The target is a MarR family transcriptional regulator from Streptomyces.

Target sequence: MAVRPAVSLGDFSTLFALAGRSTRLRSERLLNDFGLHVGQQFFMRCLWEQDGSTVGDLARRVKVEAPTATQAVKRMEAAGMVRRTPDEQDARRSRVWLTPLGRRTWPLVTAALAELERDLLAPFTQPEREQFMSLLLRLYETSLPADGPGADGTGTGPDATGGSRAD

Starting minibinder sequence: SITYEAARKVVGLMVKNLDKLSAKTFLAVAKELTDDMKDNPDGRKLLAGLAEKAKEKNIDVYEEFTGYMKSN

Predicted complex (target, then binder):
């Protein structure tokens, strides 16, 4: 049964939630095909760019709370995508590394995600895509608290959580 | 480096998602797997099966991949 939600409800919050949920479901299905859960692609990307990051560094780069990063790393490790080692300078911290499985899998994931993005944006012209991205960025910036993630250099605010000491 | 079981998982992912992979991405991963499995007959058989799947989609990819396997 194919049902298209009524966009004439006139409610920004409803439309945004529906579009967000439907695109998340597509990303989730795609990532599950590669043995990943939605959200883990951001950690994989960070490790691909800089292997051996601490869990705290990953939390900051992905912009999640430290316990969230710890759980994502645990799940990825159980799936064989990453491994953890104690930090030699501070044994209270763990460093996270891509495994060979992770390194062979990630290029496949990035290719599939790029195709998904192309498919989702196919109905839009290039100017529409540029405008959409600009408006989304403005919405994101407007939605931040007055002291958002980069309001100061000390990491105060909702996104500046306890760093690498979550566990 | 990579184990046979992990390589089998990667090959399975490549087959399942073949229509989503560019020739460049496919060949890059396939060649790395070939190097990983160079002394593993079961791994080489696995990769031969992957090459046959690639042939159904893109003969040029098949020829480059099988040429690489023959030389390595």
């Amino acid at each position: 049964m194919a049902v298209r939600p009524a966009v004439s409800l006139g409610d920004f919050s409803t439309l945004f939630a529906l579009a967000g949920r439907s695109t998340r479901l597509r990303s989730e299905r795609l990532l599950n095909d590669f043995g990943l859960h939605v959200g883990q692609q951001f950690f994989m990307r960070c490790l691909w760019e800089q292997d051996g990051s601490t869990v705290g560094d990953l939390a900051r780069r992905v912009k999640v709370e430290a316990p969230t990063a710890t759980q994502a790393v645990k799940r990825m490790e159980a799936a064989g995508m990453v491994r953890r080692t104690p930090d030699e300078q501070d044994a209270r911290r763990s460093r996270v590394w891509l495994t060979p499985l992770g390194r062979r899998t990630w290029p496949l994931v990035t290719a599939a995600l790029a195709e998904l993005e192309r498919d989702l944006l196919a109905p839009f012209t290039q100017p529409e895509r540029e405008q959409f991205m600009s408006l989304l960025l403005r919405l994101y910036e407007t939605s931040l608290p007055a002291d958002g993630p980069g309001a100061d250099g000390t990491g105060t605010g909702p996104d500046a959580t306890g760093g690498s000491r979550a566990d | 480096s990579i184990t046979y079981e992990a390589a089998r998982k990667v090959v399975g992912l490549m087959v399942k998602n073949l229509d989503k992979l560019s020739a460049k991405t496919f060949l890059a991963v396939a060649k790395e797997l070939t190097d990983d499995m160079k002394d593993n007959p079961d791994g080489r058989k696995l990769l031969a099966g992957l090459a046959e799947k690639a042939k159904e989609k893109n003969i040029d990819v098949y020829e480059e991949f099988t040429g690489y396997m023959k030389s390595n």

All structures and effects described here come from computation, not from experiment.

The first candidate carries D36Y, in the binder's second helix, where the aspartate forms a salt bridge with target R104. Introduced into the starting design, this swap produces a large loss in predicted binding. The binder can no longer be placed reliably on the target, probably because a neutral ring cannot replace the charge pairing with arginine.

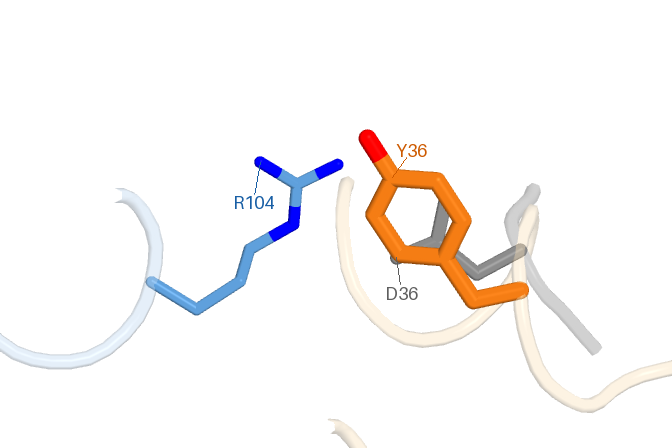
D36Y laid onto the earlier design's pose near target R104, with the old side chain gray, the new one orange and the target blue. Only one of the repeated predictions is pictured each time, with dashes for its possible hydrogen bonds; a bond that most other predictions lack is treated as absent in the text.

A6L enlarges a first-helix alanine that only grazes target L101. Grafting it onto the starting design greatly loosens the modelled grip. No dependable complex emerges, so contacts cannot explain the loss, though a branched leucine may fit poorly here.

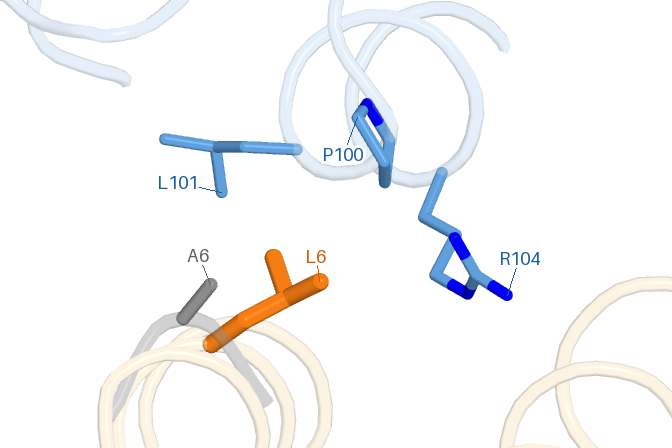
A6L beside target P100, L101 and R104.

L21R/D36A changes both a loop leucine resting on target L108 and the aspartate paired with target R104. In this variant, predicted recognition is far poorer. The binding arrangement becomes uncertain. A hydrophobic contact and a salt bridge are given up together, so neither swap can be blamed alone.

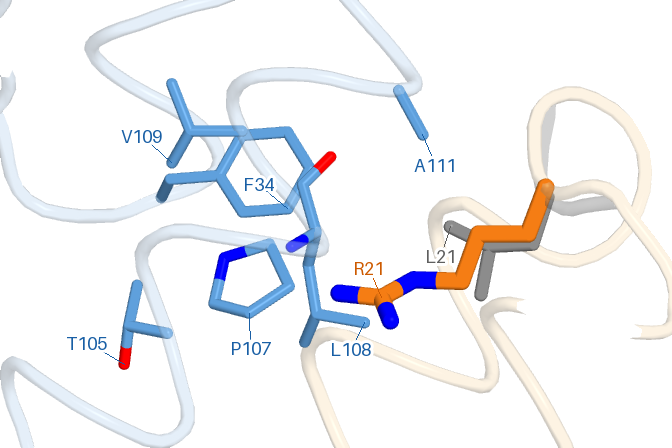
L21R laid onto the earlier design's pose, among target F34, T105, P107, L108, V109 and A111.

V10N replaces a first-helix valine that lies against target R104. Placed in the starting design, it produces a steep drop in computed binding. The model finds no convincing placement. Arginine has a hydrocarbon stem beneath its charged tip, which probably suits valine better than a polar amide.

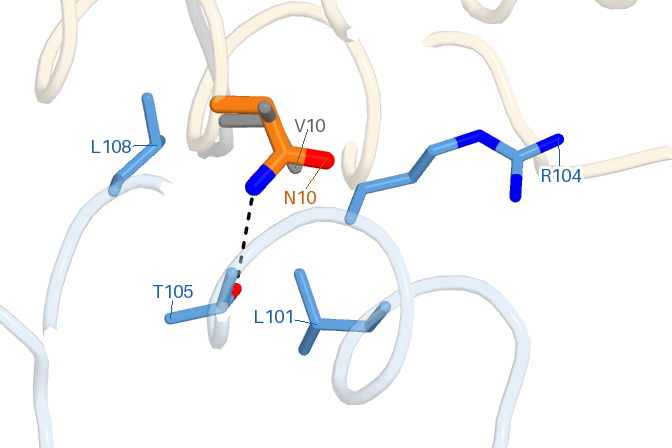
V10N with target L101, R104, T105 and L108.

V10L puts a larger hydrophobic residue at that same spot against target R104. Grafting it on leaves the predicted grip about unchanged. The leucine reaches target L101 as well as R104. Binder K9 and N17 gain hydrogen bonds to the backbone of target A79 and D33, respectively, and binder K20 meets target L30, but binder M14 leaves target L108. These shifts may cancel out, and valine stays.

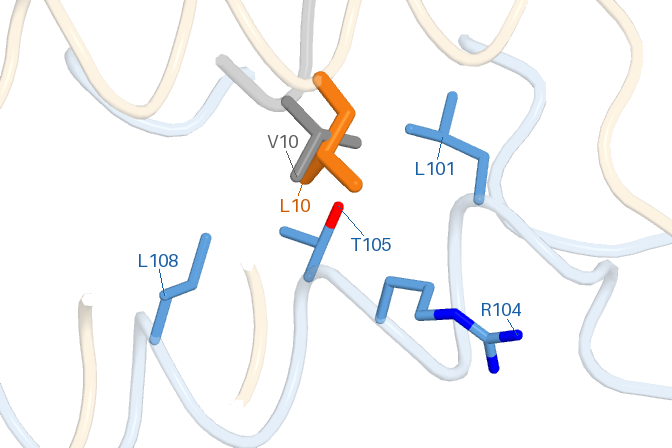
V10L with target L101, R104, T105 and L108.

D36S trades the aspartate that pairs with target R104 for a small, neutral, polar residue. In this variant, modelled recognition is much poorer. No trustworthy complex forms. Since serine fares as badly as tyrosine, lost charge is a likelier cause than bulk.

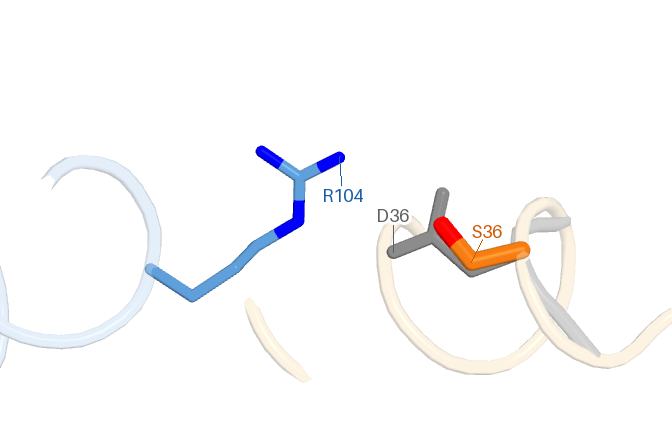
D36S laid onto the earlier design's pose, near target R104.

E32S/D36E alters both second-helix acids that form salt bridges with target R104. Introduced into the starting design, the pair produces a large loss in expected binding. The binder's position is left unresolved. An acid at position 36 is apparently not enough, although the missing E32 and the longer side chain at 36 cannot be judged separately.

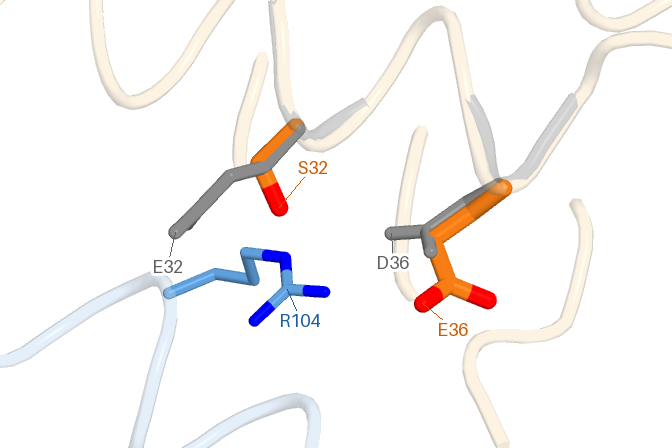
E32S/D36E laid onto the earlier design's pose, near target R104.

V29Q lengthens a second-helix residue that sits against target L108. Grafting it onto the starting design improves the predicted grip, making this the best design so far. Glutamine touches target P107 as well as L108, so its extra reach may be what helps. Elsewhere, binder N17 gains a hydrogen bond to the backbone of target D33, while binder K16 loses its salt bridge to that residue and binder K20 leaves target A112.

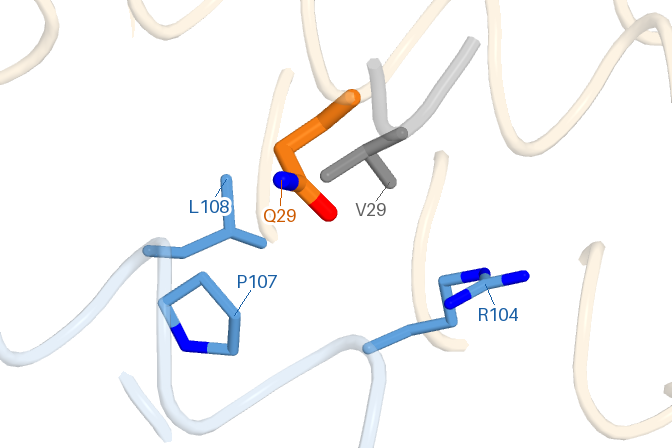
V29Q with target R104, P107 and L108.

With V29Q in place, A6D puts an acid where alanine skims target L101. In this variant, computed recognition is better, and the swap is carried forward. Aspartate makes fuller contact with target L101. Given the leucine result, added size alone is an unlikely explanation; a compact, polar side chain may suit this spot.

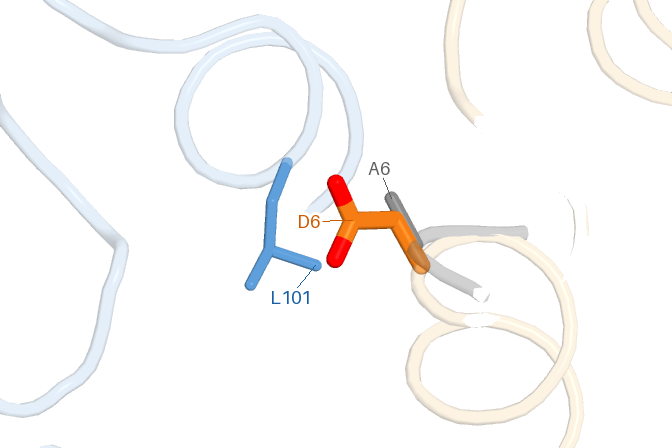
A6D beside target L101.

L21M exchanges the loop leucine on target L108 for a more flexible hydrophobic residue. Introduced into the best design so far, it produces a loss in predicted binding. Methionine only brushes target L108 and A111, while binder I2 and T25 lose touch with target R104 and A111, respectively. Leucine's branched shape seems to matter along with its hydrophobicity.

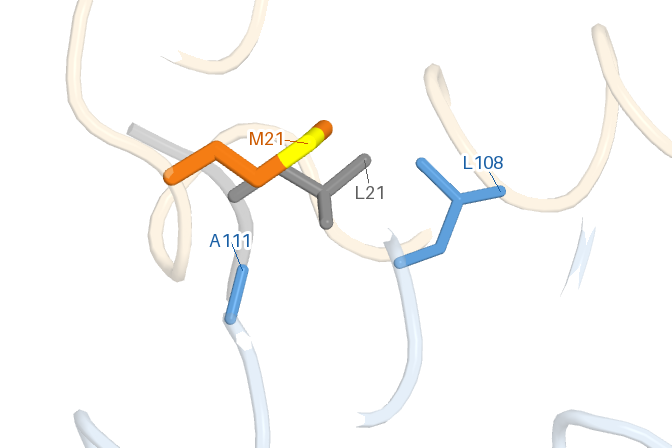
L21M with target L108 and A111.

L13D places a charge in the first helix, where leucine lies against target F34. Grafting it on sharply loosens the modelled grip. Aspartate still meets that ring, but a carboxylate is costly to strip of water and probably a poor partner for it. Binder T25 and Q29 also come away from target A111 and L108, and binder K20 trades its salt bridge with target D33 for contact with target E115.

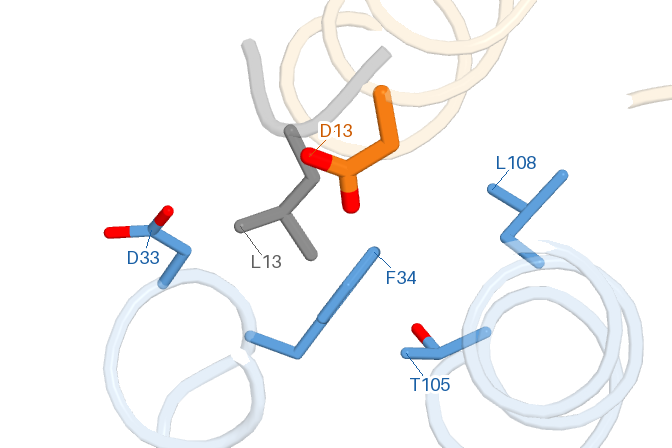
L13D with target D33, F34, T105 and L108.

I2G removes a side chain near the binder's N terminus that rests on target P100 and R104. In this variant, predicted recognition is far poorer. Glycine makes no lasting contact, and binder E32 stops lying against target R104, although binder L13 picks up target T105. The isoleucine likely holds down this end of the interface, whereas glycine leaves the loop freer to move.

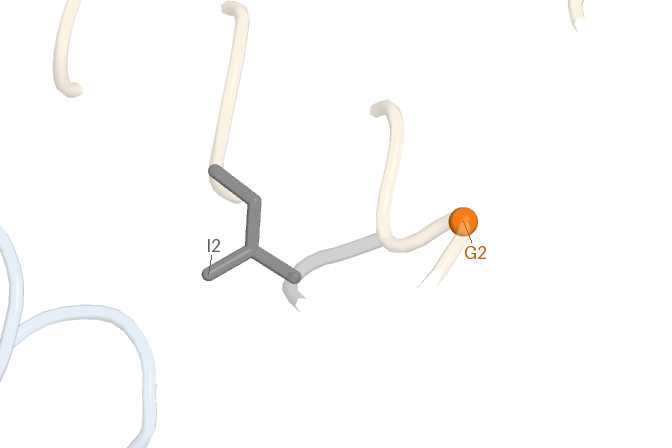
I2G, with the old binder laid onto the new pose and no target residue near enough to draw.

L21H offers a polar ring in place of the leucine on target L108. Added to the best design so far, it produces a large loss in computed binding. Histidine makes only glancing contact with target E115. Binder F26 now meets target L108, and binder E32 no longer rests against target R104. The ring apparently cannot reproduce leucine's nonpolar fit.

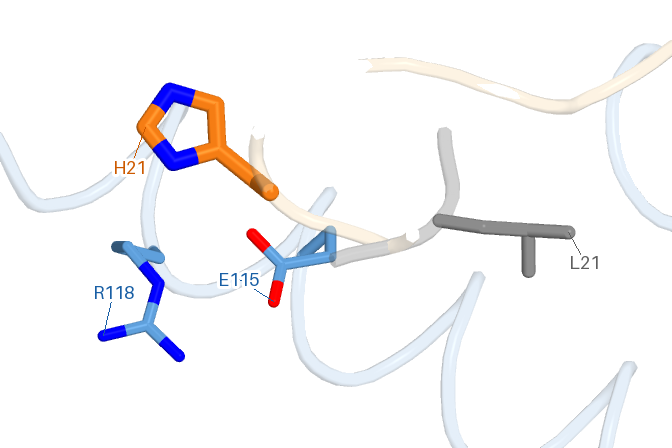
L21H near target E115 and R118, with the old binder laid onto the new pose.

N17E/Q29Y alters both helices. Binder N17 touches target F34 and hydrogen-bonds to the backbone of target D33, while binder Q29 lies across target P107 and L108. Grafting on the pair greatly loosens the expected grip. No reliable arrangement remains. Glutamate might be repelled by target D33, or tyrosine might be too bulky, but this candidate cannot separate the two.

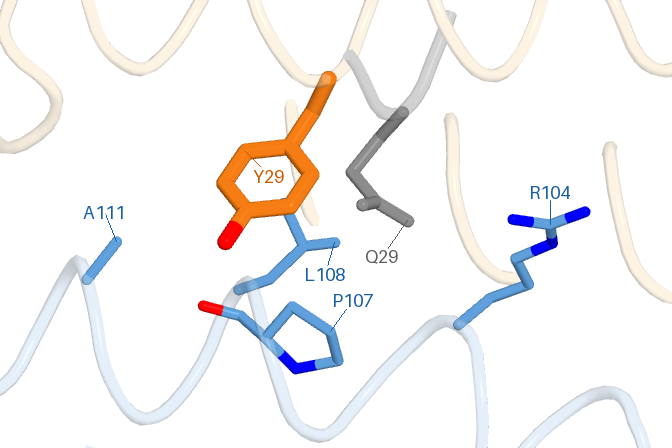
Q29Y with target R104, P107, L108 and A111.

E32D/D36P shortens one acid paired with target R104 and turns the other into proline. In this variant, modelled recognition is poorer. Binder D32 keeps its salt bridge, but P36 has no stable partner. Binder K20 shifts from target D33 to E115, and binder T25 leaves target A111. The missing charge plausibly contributes, although the complex survives without it in this version of the binder.

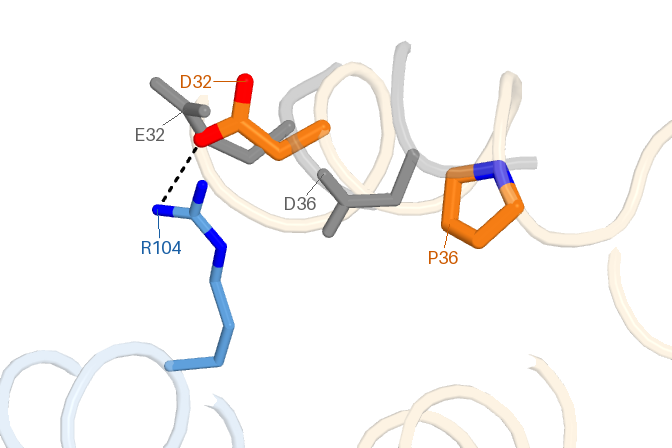
E32D/D36P beside target R104.

K16Y/K20F replaces two first-helix lysines that, in the best design so far, both form salt bridges with target D33; K20 also touches target A112. Introduced together, the swaps produce a large loss in predicted binding. Tyrosine stays against target D33 without a charge pairing, and phenylalanine finds no consistent contact. This acidic spot probably needs a positive partner, though neither lysine's share is isolated.

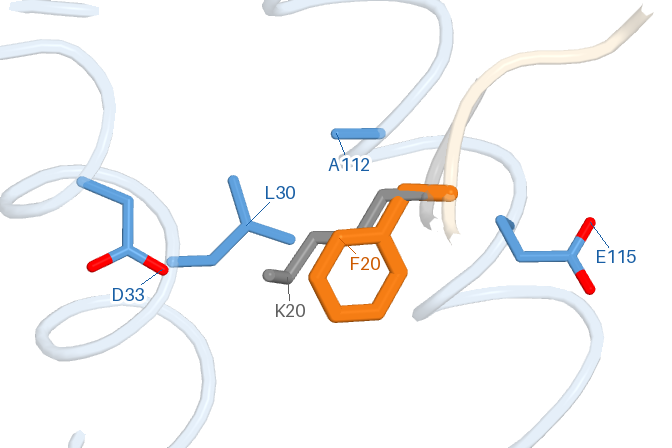
K20F with target L30, D33, A112 and E115.

L13F/S22D enlarges the leucine on target F34 and adds an acid at a loop position with no regular target contact. Grafting the pair onto the best design so far improves its computed grip, and both swaps are kept. Phenylalanine spans target F34, G35, M81 and T105, the aspartate just grazes target A111, and binder T25 gains contact with target L108. A better-filled hydrophobic patch is a plausible reason, but neither swap is tested alone.

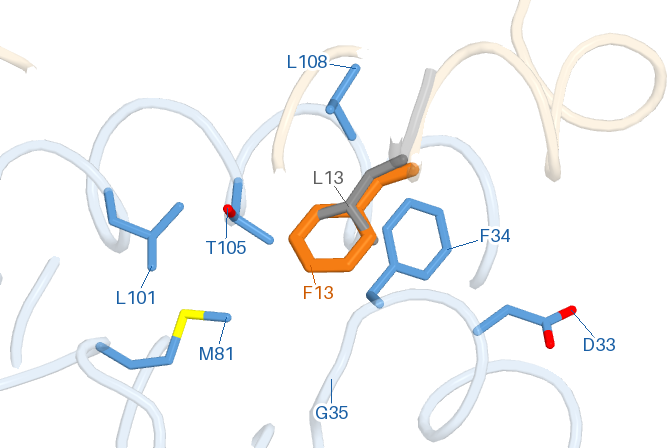
L13F among target D33, F34, G35, M81, L101, T105 and L108.

I2L/K20R makes conservative changes to the isoleucine on target P100 and R104 and to the lysine that reaches target D33 and A112. In this variant, predicted recognition is about the same. Both new residues preserve those contacts, and arginine adds target L30. Similar chemistry appears to do a similar job, and the swaps are not carried forward.

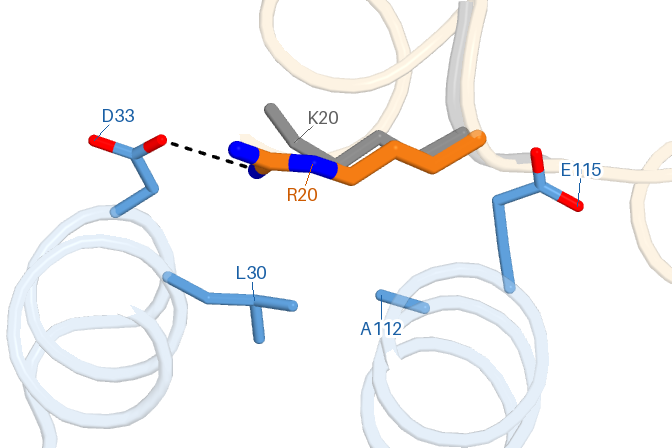
K20R with target L30, D33, A112 and E115.

The best design overall carries A6D/L13F/S22D/V29Q and is predicted to bind far better than the start.

Final sequence: SITYEDARKVVGFMVKNLDKLDAKTFLAQAKELTDDMKDNPDGRKLLAGLAEKAKEKNIDVYEEFTGYMKSN

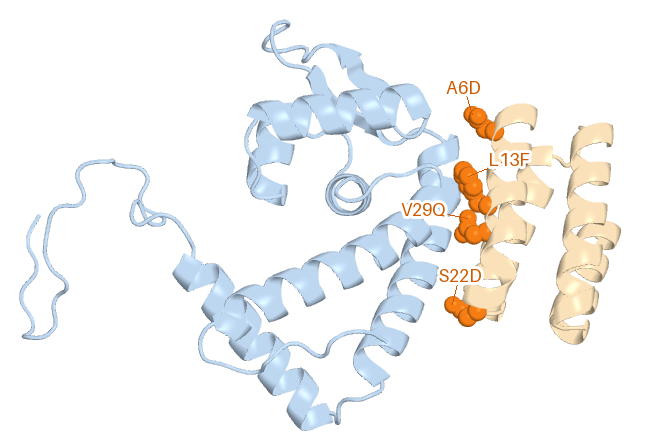
The final complex, with the target pale blue, the binder pale orange and the side chains of A6D/L13F/S22D/V29Q as orange spheres.

The predictions favor a binder that covers the target's nonpolar surface around F34 and L108 and matches the charges on either side. On the binder, that means a large hydrophobic residue at 13, with phenylalanine doing best in the company of D22, and leucine at 21. Aliphatic side chains suit positions 2 and 10, near target P100 and R104. Aspartate is preferred at 6, against target L101, and glutamine at 29, across target P107 and L108.

For charge pairing, the models favor binder E32 and D36 facing target R104, and positive residues at 16 and 20 facing target D33. They disfavor removing those charges, putting leucine at 6, stripping the side chain from 2, combining glutamate at 17 with tyrosine at 29, or introducing polar residues at 10, 13 or 21.